# Mutating a minibinder against an IS200/IS605 family transposase

The starting design is an 83-residue minibinder that lies against an IS200/IS605 family transposase from Bacteroidota, pairing a strand with the target's sheet and resting its helices on the surface alongside. All structures and effects on binding described here are predicted by computation, not measured.

Target sequence, possibly one domain of the protein: MSHSKTKIWIHAVFSSKDRQPLIQKKVRMILYPLIREQLTASGCYVDCINGVEDHIHILFLLNPQVAISDLMKHVKGSSSHEINRQNLIPEKFAWQTGYGAFSISESQIGRVRQYIANQEQHHRKMTFAEEYSQFMKNYGLIIDPDNGEINR

Starting binder sequence: MTLRELLERFFERARKNPGGYGEFIEDGGEFVFELSQDEESKAVYRKVLRELGVPEEFIELFFDPDFILVLLDELEKEQKRKQ

This is the structural model for those sequences.
């Protein structure tokens, strides 16, 4: 019988190379079911998959006998190969190198599920790329005290 | 200091604190961010980021799932410039 002593919920995120907006409807129709199948085959339970044109979020219950890094390498490698093999888009599809993985407590699962579901309706005043630029300006001033200038 | 160096210092210091779960590693040419979203871990992350001089308005970004994607992109760009 299964034991409930270990529940490791993961919120994984990764994006297309160079944030190219390649994950449109026809790619998603292949990508999302394939990722779900691969995670399920690895003994994980997939709660949800969603995203926008340049990245994907996955909430899943990790098989504790599988390393996240091996799982992500397999999922990313297999999905990019399949997208290209099917010639779904004229561009060659590739994932950005790297990924983020966040452990999620059971009390937060609902919040994270809602966050993932609302990806297309995300209404930010400022994009994350713009926020990074502002961070670099301010942090660069702290480390390089040339006030008021972004030096390079 | 580069973005990579900041992140390395952040995770190194976070791991020295109870509840500071997290890793920033390079595995097979791939940068990996592993973080915890529980409140105890976030408190550690905030403390460490403040100690490193990150302005208050940017602290929450460093463990935001969508912002991590920007950090990954910038790390890849940084790595290519050094090659």
């Amino acid at each position: 019988m299964s034991h409930s002593k270990t529940k490791i919920w993961i919120h994984a995120v990764f994006s297309s190379k160079d944030r190219q907006p390649l994950i449109q409807k026809k790619v998603r129709m292949i990508l999302y079911p394939l990722i779900r199948e691969q995670l399920t085959a690895s003994g994980c339970y997939v709660d949800c998959i969603n995203g926008v044109e340049d990245h994907i979020h996955i909430l899943f219950l990790l098989n504790p006998q599988v390393a996240i890094s091996d799982l992500m390498k397999h999922v990313k490698g297999s999905s990019s190969h399949e997208i290209n093999r099917q010639n779904l888009i004229p561009e060659k599809f590739a994932w950005q190198t790297g990924y983020g993985a966040f452990s999620i407590s059971e009390s937060q699962i609902g919040r994270v599920r809602q966050y993932i579901a609302n990806q297309e309706q995300h209404h930010r005043k400022m994009t994350f790329a713009e926020e990074y630029s502002q961070f670099m300006k301010n942090y660069g001033l702290i480390i390089d005290p040339d006030n008021g200038e972004i030096n390079r | 200091m580069t973005l990579r160096e900041l992140l390395e210092r952040f995770f190194e210091r976070a791991r020295k604190n109870p509840g500071g779960y997290g890793e920033f590693i390079e595995d097979g040419g791939e940068f990996v961010f592993e973080l915890s979203q529980d409140e105890e871990s976030k408190a550690v992350y905030r403390k460490v980021l403040r100690e490193l001089g990150v302005p208050e308005e940017f602290i929450e970004l460093f463990f935001d799932p969508d912002f991590i994607l920007v950090l990954l992109d910038e790390l890849e760009k940084e790595q290519k410039r050094k090659q």

The binder's second strand runs along target Tyr99 to Ser103, held by backbone hydrogen bonds. Its fourth helix puts Asp66 against target His55, His57 and Tyr115, and turns nonpolar side chains toward target Phe128 and Tyr132. Its first and third helices and the nearby loops cover target Phe135 and Tyr139. Each design is a single mutation of the current lead, which at first is this starting sequence.

Design 1. Binder Glu34 to Ile changes a second-strand residue that only grazes target Ala101. Predicted binding is stronger, and this becomes the current lead. The isoleucine makes just light contact with target Ile68 and Ala101, so new packing explains little. A beta-branched, uncharged side chain may steady the strand and suit these nonpolar neighbours better than a carboxylate does.

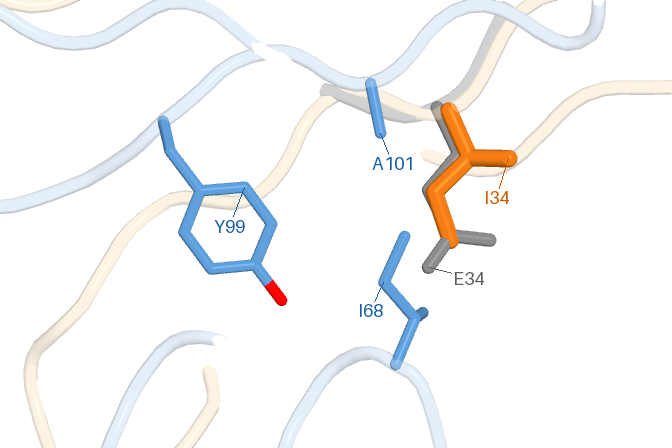
Binder Glu34 to Ile, with the old side chain in gray, the new one in orange, and target Ile68, Tyr99 and Ala101 in blue. Dashes in these pictures mark polar contacts in a single prediction; the text counts only contacts that most of the models share.

Design 2. Binder Phe58 to Gln replaces a third-helix ring that rests on target Gln134 and Phe135. The design is inferior to the current lead by the score. The glutamine hydrogen-bonds to the backbone of target Gly140 and touches Leu141, while binder Leu3 and Leu71 lose contact with target Tyr132. The polar contact probably fails to repay the lost aromatic packing.

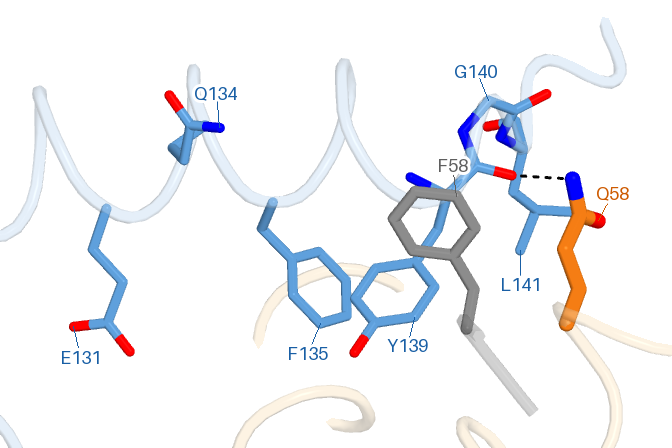
Binder Phe58 to Gln, near target Gln134, Phe135, Gly140 and Leu141.

Design 3. Binder Phe67 to Met alters the fourth helix where it bears on target Phe128 and Tyr132. Predicted binding is far weaker. The methionine meets target Phe135 instead, the binder shifts, and its Leu3, Leu61 and Val70 lose contacts along that target helix. Methionine is hydrophobic too, so the inference is that this site depends on the shape and rigidity of the ring.

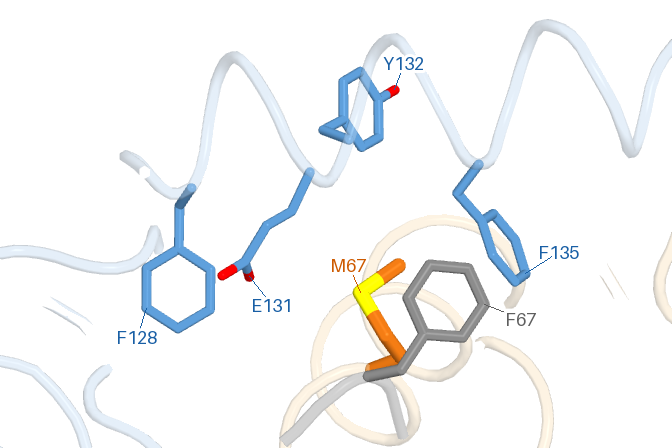
Binder Phe67 to Met, with target Phe128, Glu131, Tyr132 and Phe135.

Design 4. Binder Leu35 to Trp enlarges a strand residue whose backbone pairs with target Ala101 and Ser103 and whose side chain lies against Phe102. By the score, the result is inferior. Tryptophan keeps all these contacts, and binder Asp64 gains a hydrogen bond to target Tyr115, so the contacts do not explain the decline. The indole may be too bulky to sit comfortably.

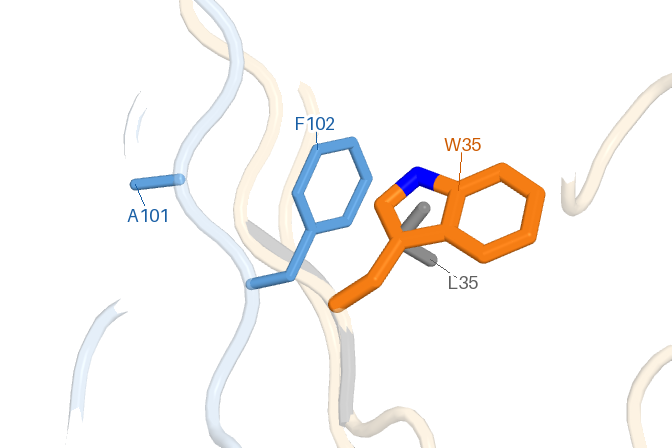
Binder Leu35 to Trp, beside target Ala101 and Phe102.

Design 5. Binder Gln37 to Asp falls in the loop after the second strand, where glutamine touches target Phe102 and Ile104 and shares a backbone hydrogen bond with Ser103. This design is superior by the score and takes over as the current lead. Aspartate gives up Phe102, keeps the other contacts and forms a salt bridge with target Arg111. That pairing is the likely benefit, and it may also offset the positive charge of binder Lys42, which now lies near the same arginine.

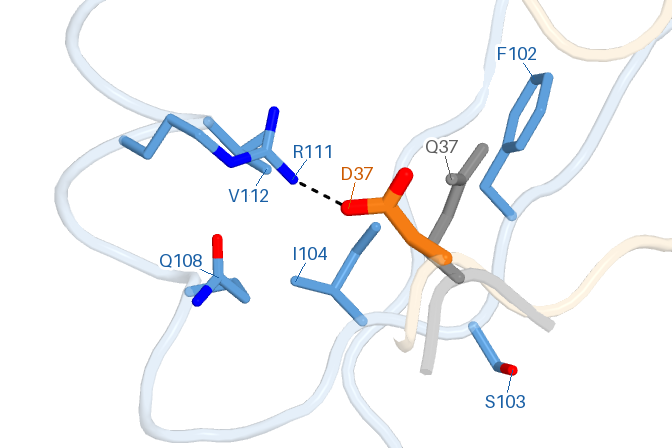
Binder Gln37 to Asp, with target Phe102, Ser103, Ile104 and Arg111.

Design 6. Binder Phe31 to Glu puts a charge on a strand residue that engages target Tyr99 backbone to backbone. Predicted binding weakens. The hydrogen bond survives, but elsewhere binder Leu6 leaves target Phe135 as binder Pro55 reaches target Tyr139. Nothing local accounts for the result; perhaps the ring supports the binder's own fold in a way glutamate cannot.

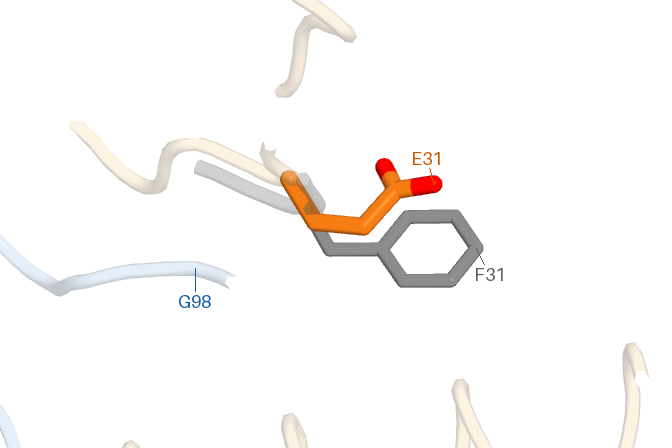
Binder Phe31 to Glu, next to target Gly98.

Design 7. Binder Glu30 to Asn shortens and neutralises a strand residue that forms a salt bridge with target Lys76 and lies against Thr97 and Gly98. The score marks it as inferior. Asparagine keeps the packing and hydrogen-bonds to the Gly98 backbone, but the salt bridge is gone. Charge, length and backbone preference all change together, so this comparison cannot say which matters.

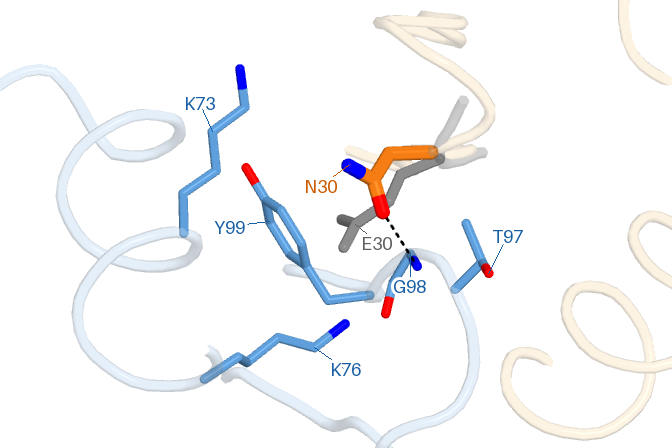
Binder Glu30 to Asn, with target Lys73, Lys76, Thr97 and Gly98.

Design 8. Binder Phe33 to Ser places a small polar side chain in the middle of the strand, where the backbone pairs with target Tyr99 and Ala101. Binding is predicted to be weaker. The pairing is intact, which suggests an indirect cause: serine offers less hydrophobic bulk and may hold the strand in shape less well.

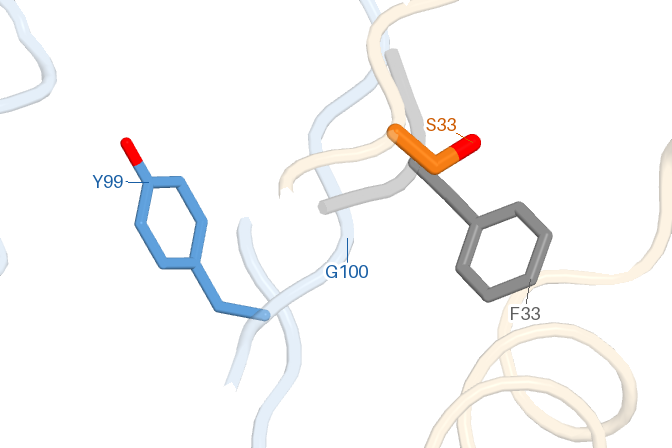
Binder Phe33 to Ser, opposite target Tyr99 and Gly100.

Design 9. Binder Leu35 to Arg exchanges the leucine lying on target Phe102 for a long, charged side chain. It is far inferior by the score. The backbone pairing and Phe102 contact persist, but binder Leu6 and Leu61 come away from target Phe135 and Phe128, respectively, while new hydrogen bonds appear elsewhere. A charge is probably costly to accommodate in this nonpolar spot.

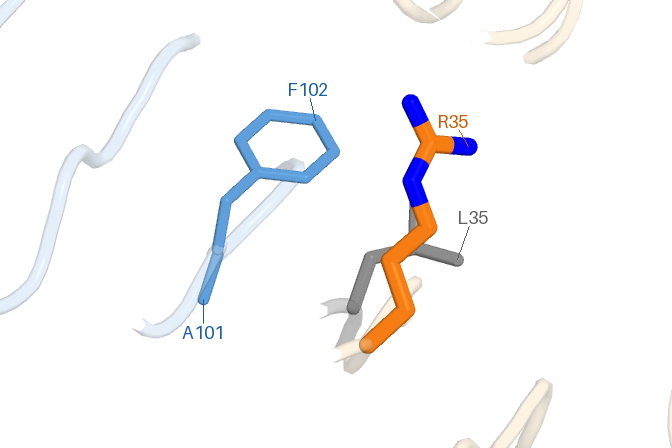
Binder Leu35 to Arg, beside target Ala101 and Phe102.

Design 10. Binder Phe58 to Asp substitutes a short acid for the ring against target Gln134 and Phe135. Computed binding is weaker than for the current lead. Aspartate still touches Phe135 and hydrogen-bonds to target Asn138, but binder Leu3, Leu6 and Leu52 lose contacts with the target's aromatic helix. As with glutamine, a polar residue here seems to loosen the surrounding hydrophobic cluster.

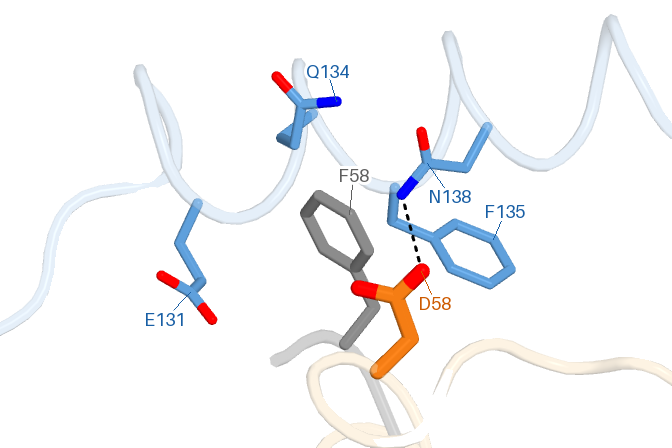
Binder Phe58 to Asp, with target Glu131, Gln134, Phe135 and Asn138.

Design 11. Binder Phe67 to Val sets a small, branched side chain where the ring meets target Phe128 and Tyr132. Predicted binding is much weaker. Valine finds no consistent partner on the target, and the binder moves enough to break the backbone bond between its Phe31 and target Tyr99. Since methionine also shifts the binder, Phe67 looks like an anchor that sets the orientation of the whole interface.

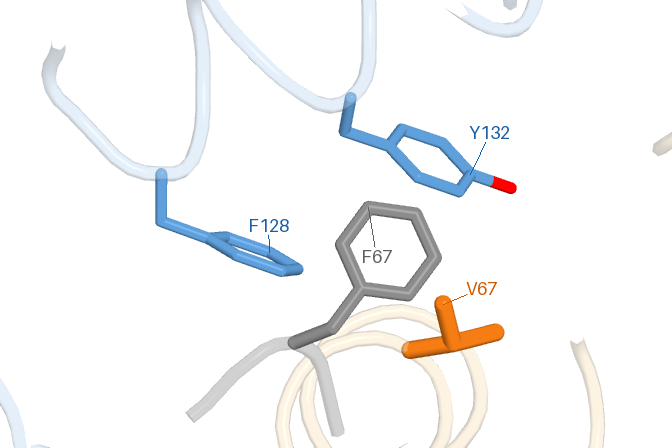
Binder Phe67 to Val, facing target Phe128 and Tyr132.

Design 12. Binder Glu30 to Gly removes the side chain that pairs with target Lys76, at a position that also contacts Thr97 and Gly98. The score is essentially level, and the current lead stays. Glycine only brushes Thr97, while binder Asp64 and Asp66 gain hydrogen bonds to target Tyr115 and Gln119, respectively. These may compensate, but the salt bridge appears dispensable, so its loss alone is a poor explanation for the asparagine result.

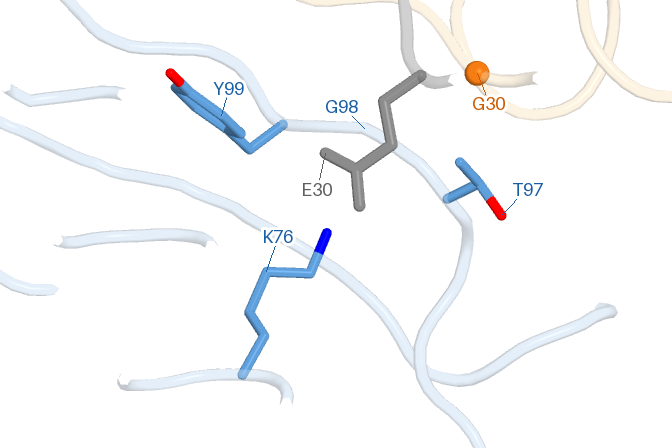
Binder Glu30 to Gly, with target Lys76, Thr97, Gly98 and Tyr99.

Design 13. Binder Glu76 to Asp shortens a fourth-helix acid that forms a salt bridge with target Lys17. Predicted binding hardly changes, and the mutation is not kept. Aspartate no longer pairs with the lysine and only skims target Gln96 and Thr97. The ion pair probably contributes little, as is common where water competes for the charges.

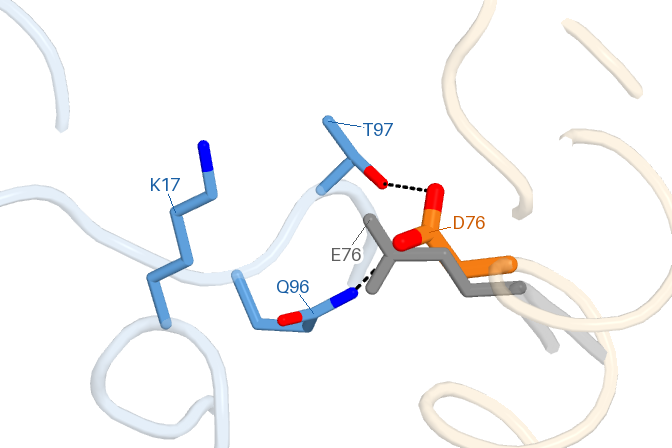
Binder Glu76 to Asp, near target Lys17, Gln96 and Thr97.

Design 14. Binder Leu35 to Phe puts a ring where leucine contacts target Phe102. The design comes out inferior by the score. Both that contact and the backbone pairing remain, leaving no visible cause. Taken with tryptophan and arginine, it suggests that the space suits leucine better than anything larger.

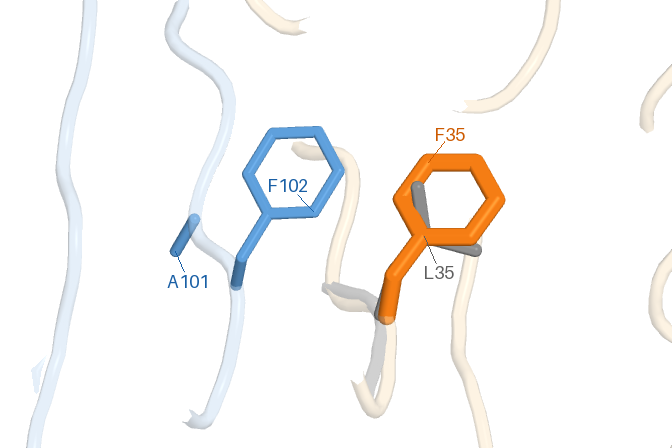
Binder Leu35 to Phe, beside target Ala101 and Phe102.

Design 15. Binder Phe33 to Ile makes an aliphatic residue of the strand position paired with target Tyr99 and Ala101. Predicted binding strengthens, making this the current lead. The backbone bonds are the same, no contact is added, and binder Leu72 loses touch with target Gly98. The gain may be conformational: isoleucine keeps the hydrophobic character that serine lacks, and its beta-branching favors an extended strand.

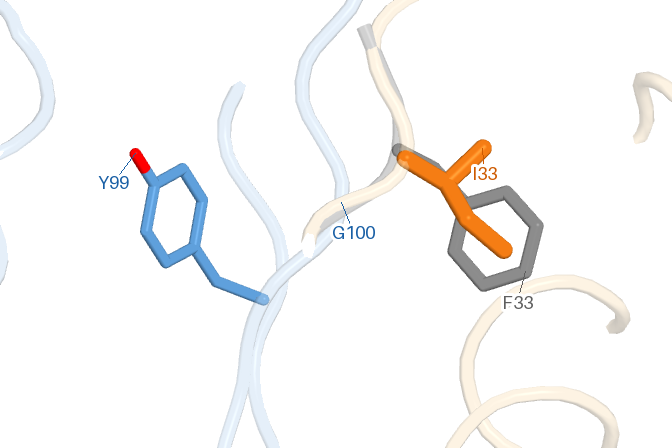
Binder Phe33 to Ile, opposite target Tyr99 and Gly100.

Design 16. Binder Leu35 to Phe again replaces the leucine against target Phe102, now with Ile33 nearby in the binder's strand. Modelled binding is weaker than for the current lead. The local contacts hold, and binder Leu72 regains target Gly98. The contacts again give no reason, but the preference for leucine persists with either residue at position 33.

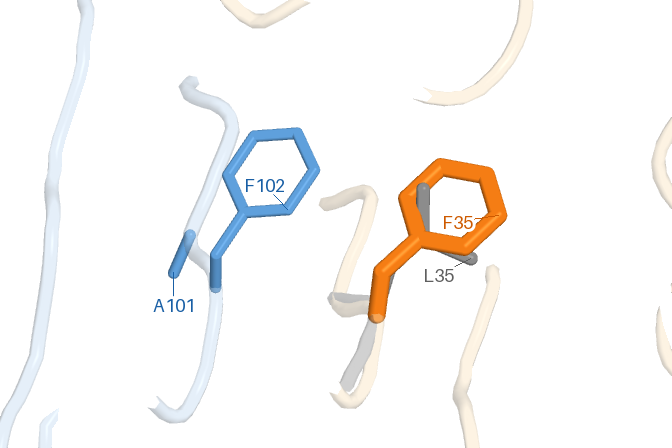
Binder Leu35 to Phe, shown with target Ala101 and Phe102.

The best design overall is design 15, which carries Glu34 to Ile, Gln37 to Asp and Phe33 to Ile. It is far superior to the starting design by the score, and its interface is predicted with confidence.

Final binder sequence: MTLRELLERFFERARKNPGGYGEFIEDGGEFVIILSDDEESKAVYRKVLRELGVPEEFIELFFDPDFILVLLDELEKEQKRKQ

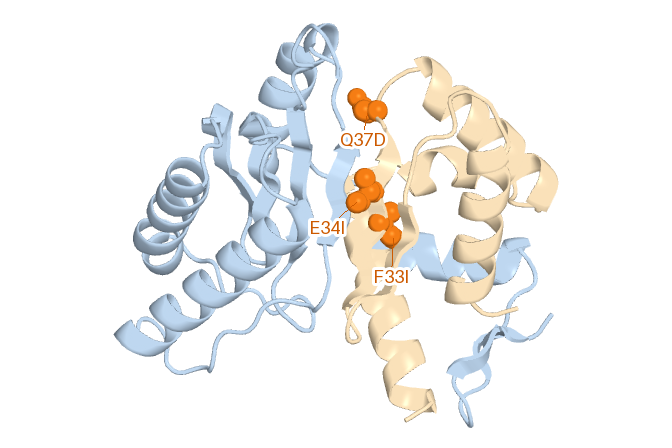
The final complex, with the target in pale blue, the binder in pale orange, and the side chains that differ from the start as orange spheres.

Against this target, the predictions favor a strand that pairs with target Tyr99 to Ser103 and carries hydrophobic side chains: phenylalanine at binder position 31, isoleucine at 33 and 34, and leucine at 35 against target Phe102. Side chains matter here even when the backbone bonds stay the same. Glutamate at 31, serine at 33, and aromatic residues or especially arginine at 35 are best avoided. Just past the strand, aspartate at binder position 37 is favored opposite target Arg111, whereas the salt bridges to target Lys76 and Lys17 can each be lost at little predicted cost.

The predictions also favor aromatic packing on the target helix bearing Phe128, Tyr132 and Phe135. Binder Phe67 is the ring to preserve above all, since the smaller hydrophobic replacements shift the binder, and Phe58 is preferred to polar residues even when they add hydrogen bonds. Binder Asp66, bonded to target His55, His57 and Tyr115, remains in the final interface, though no mutation tests its contribution.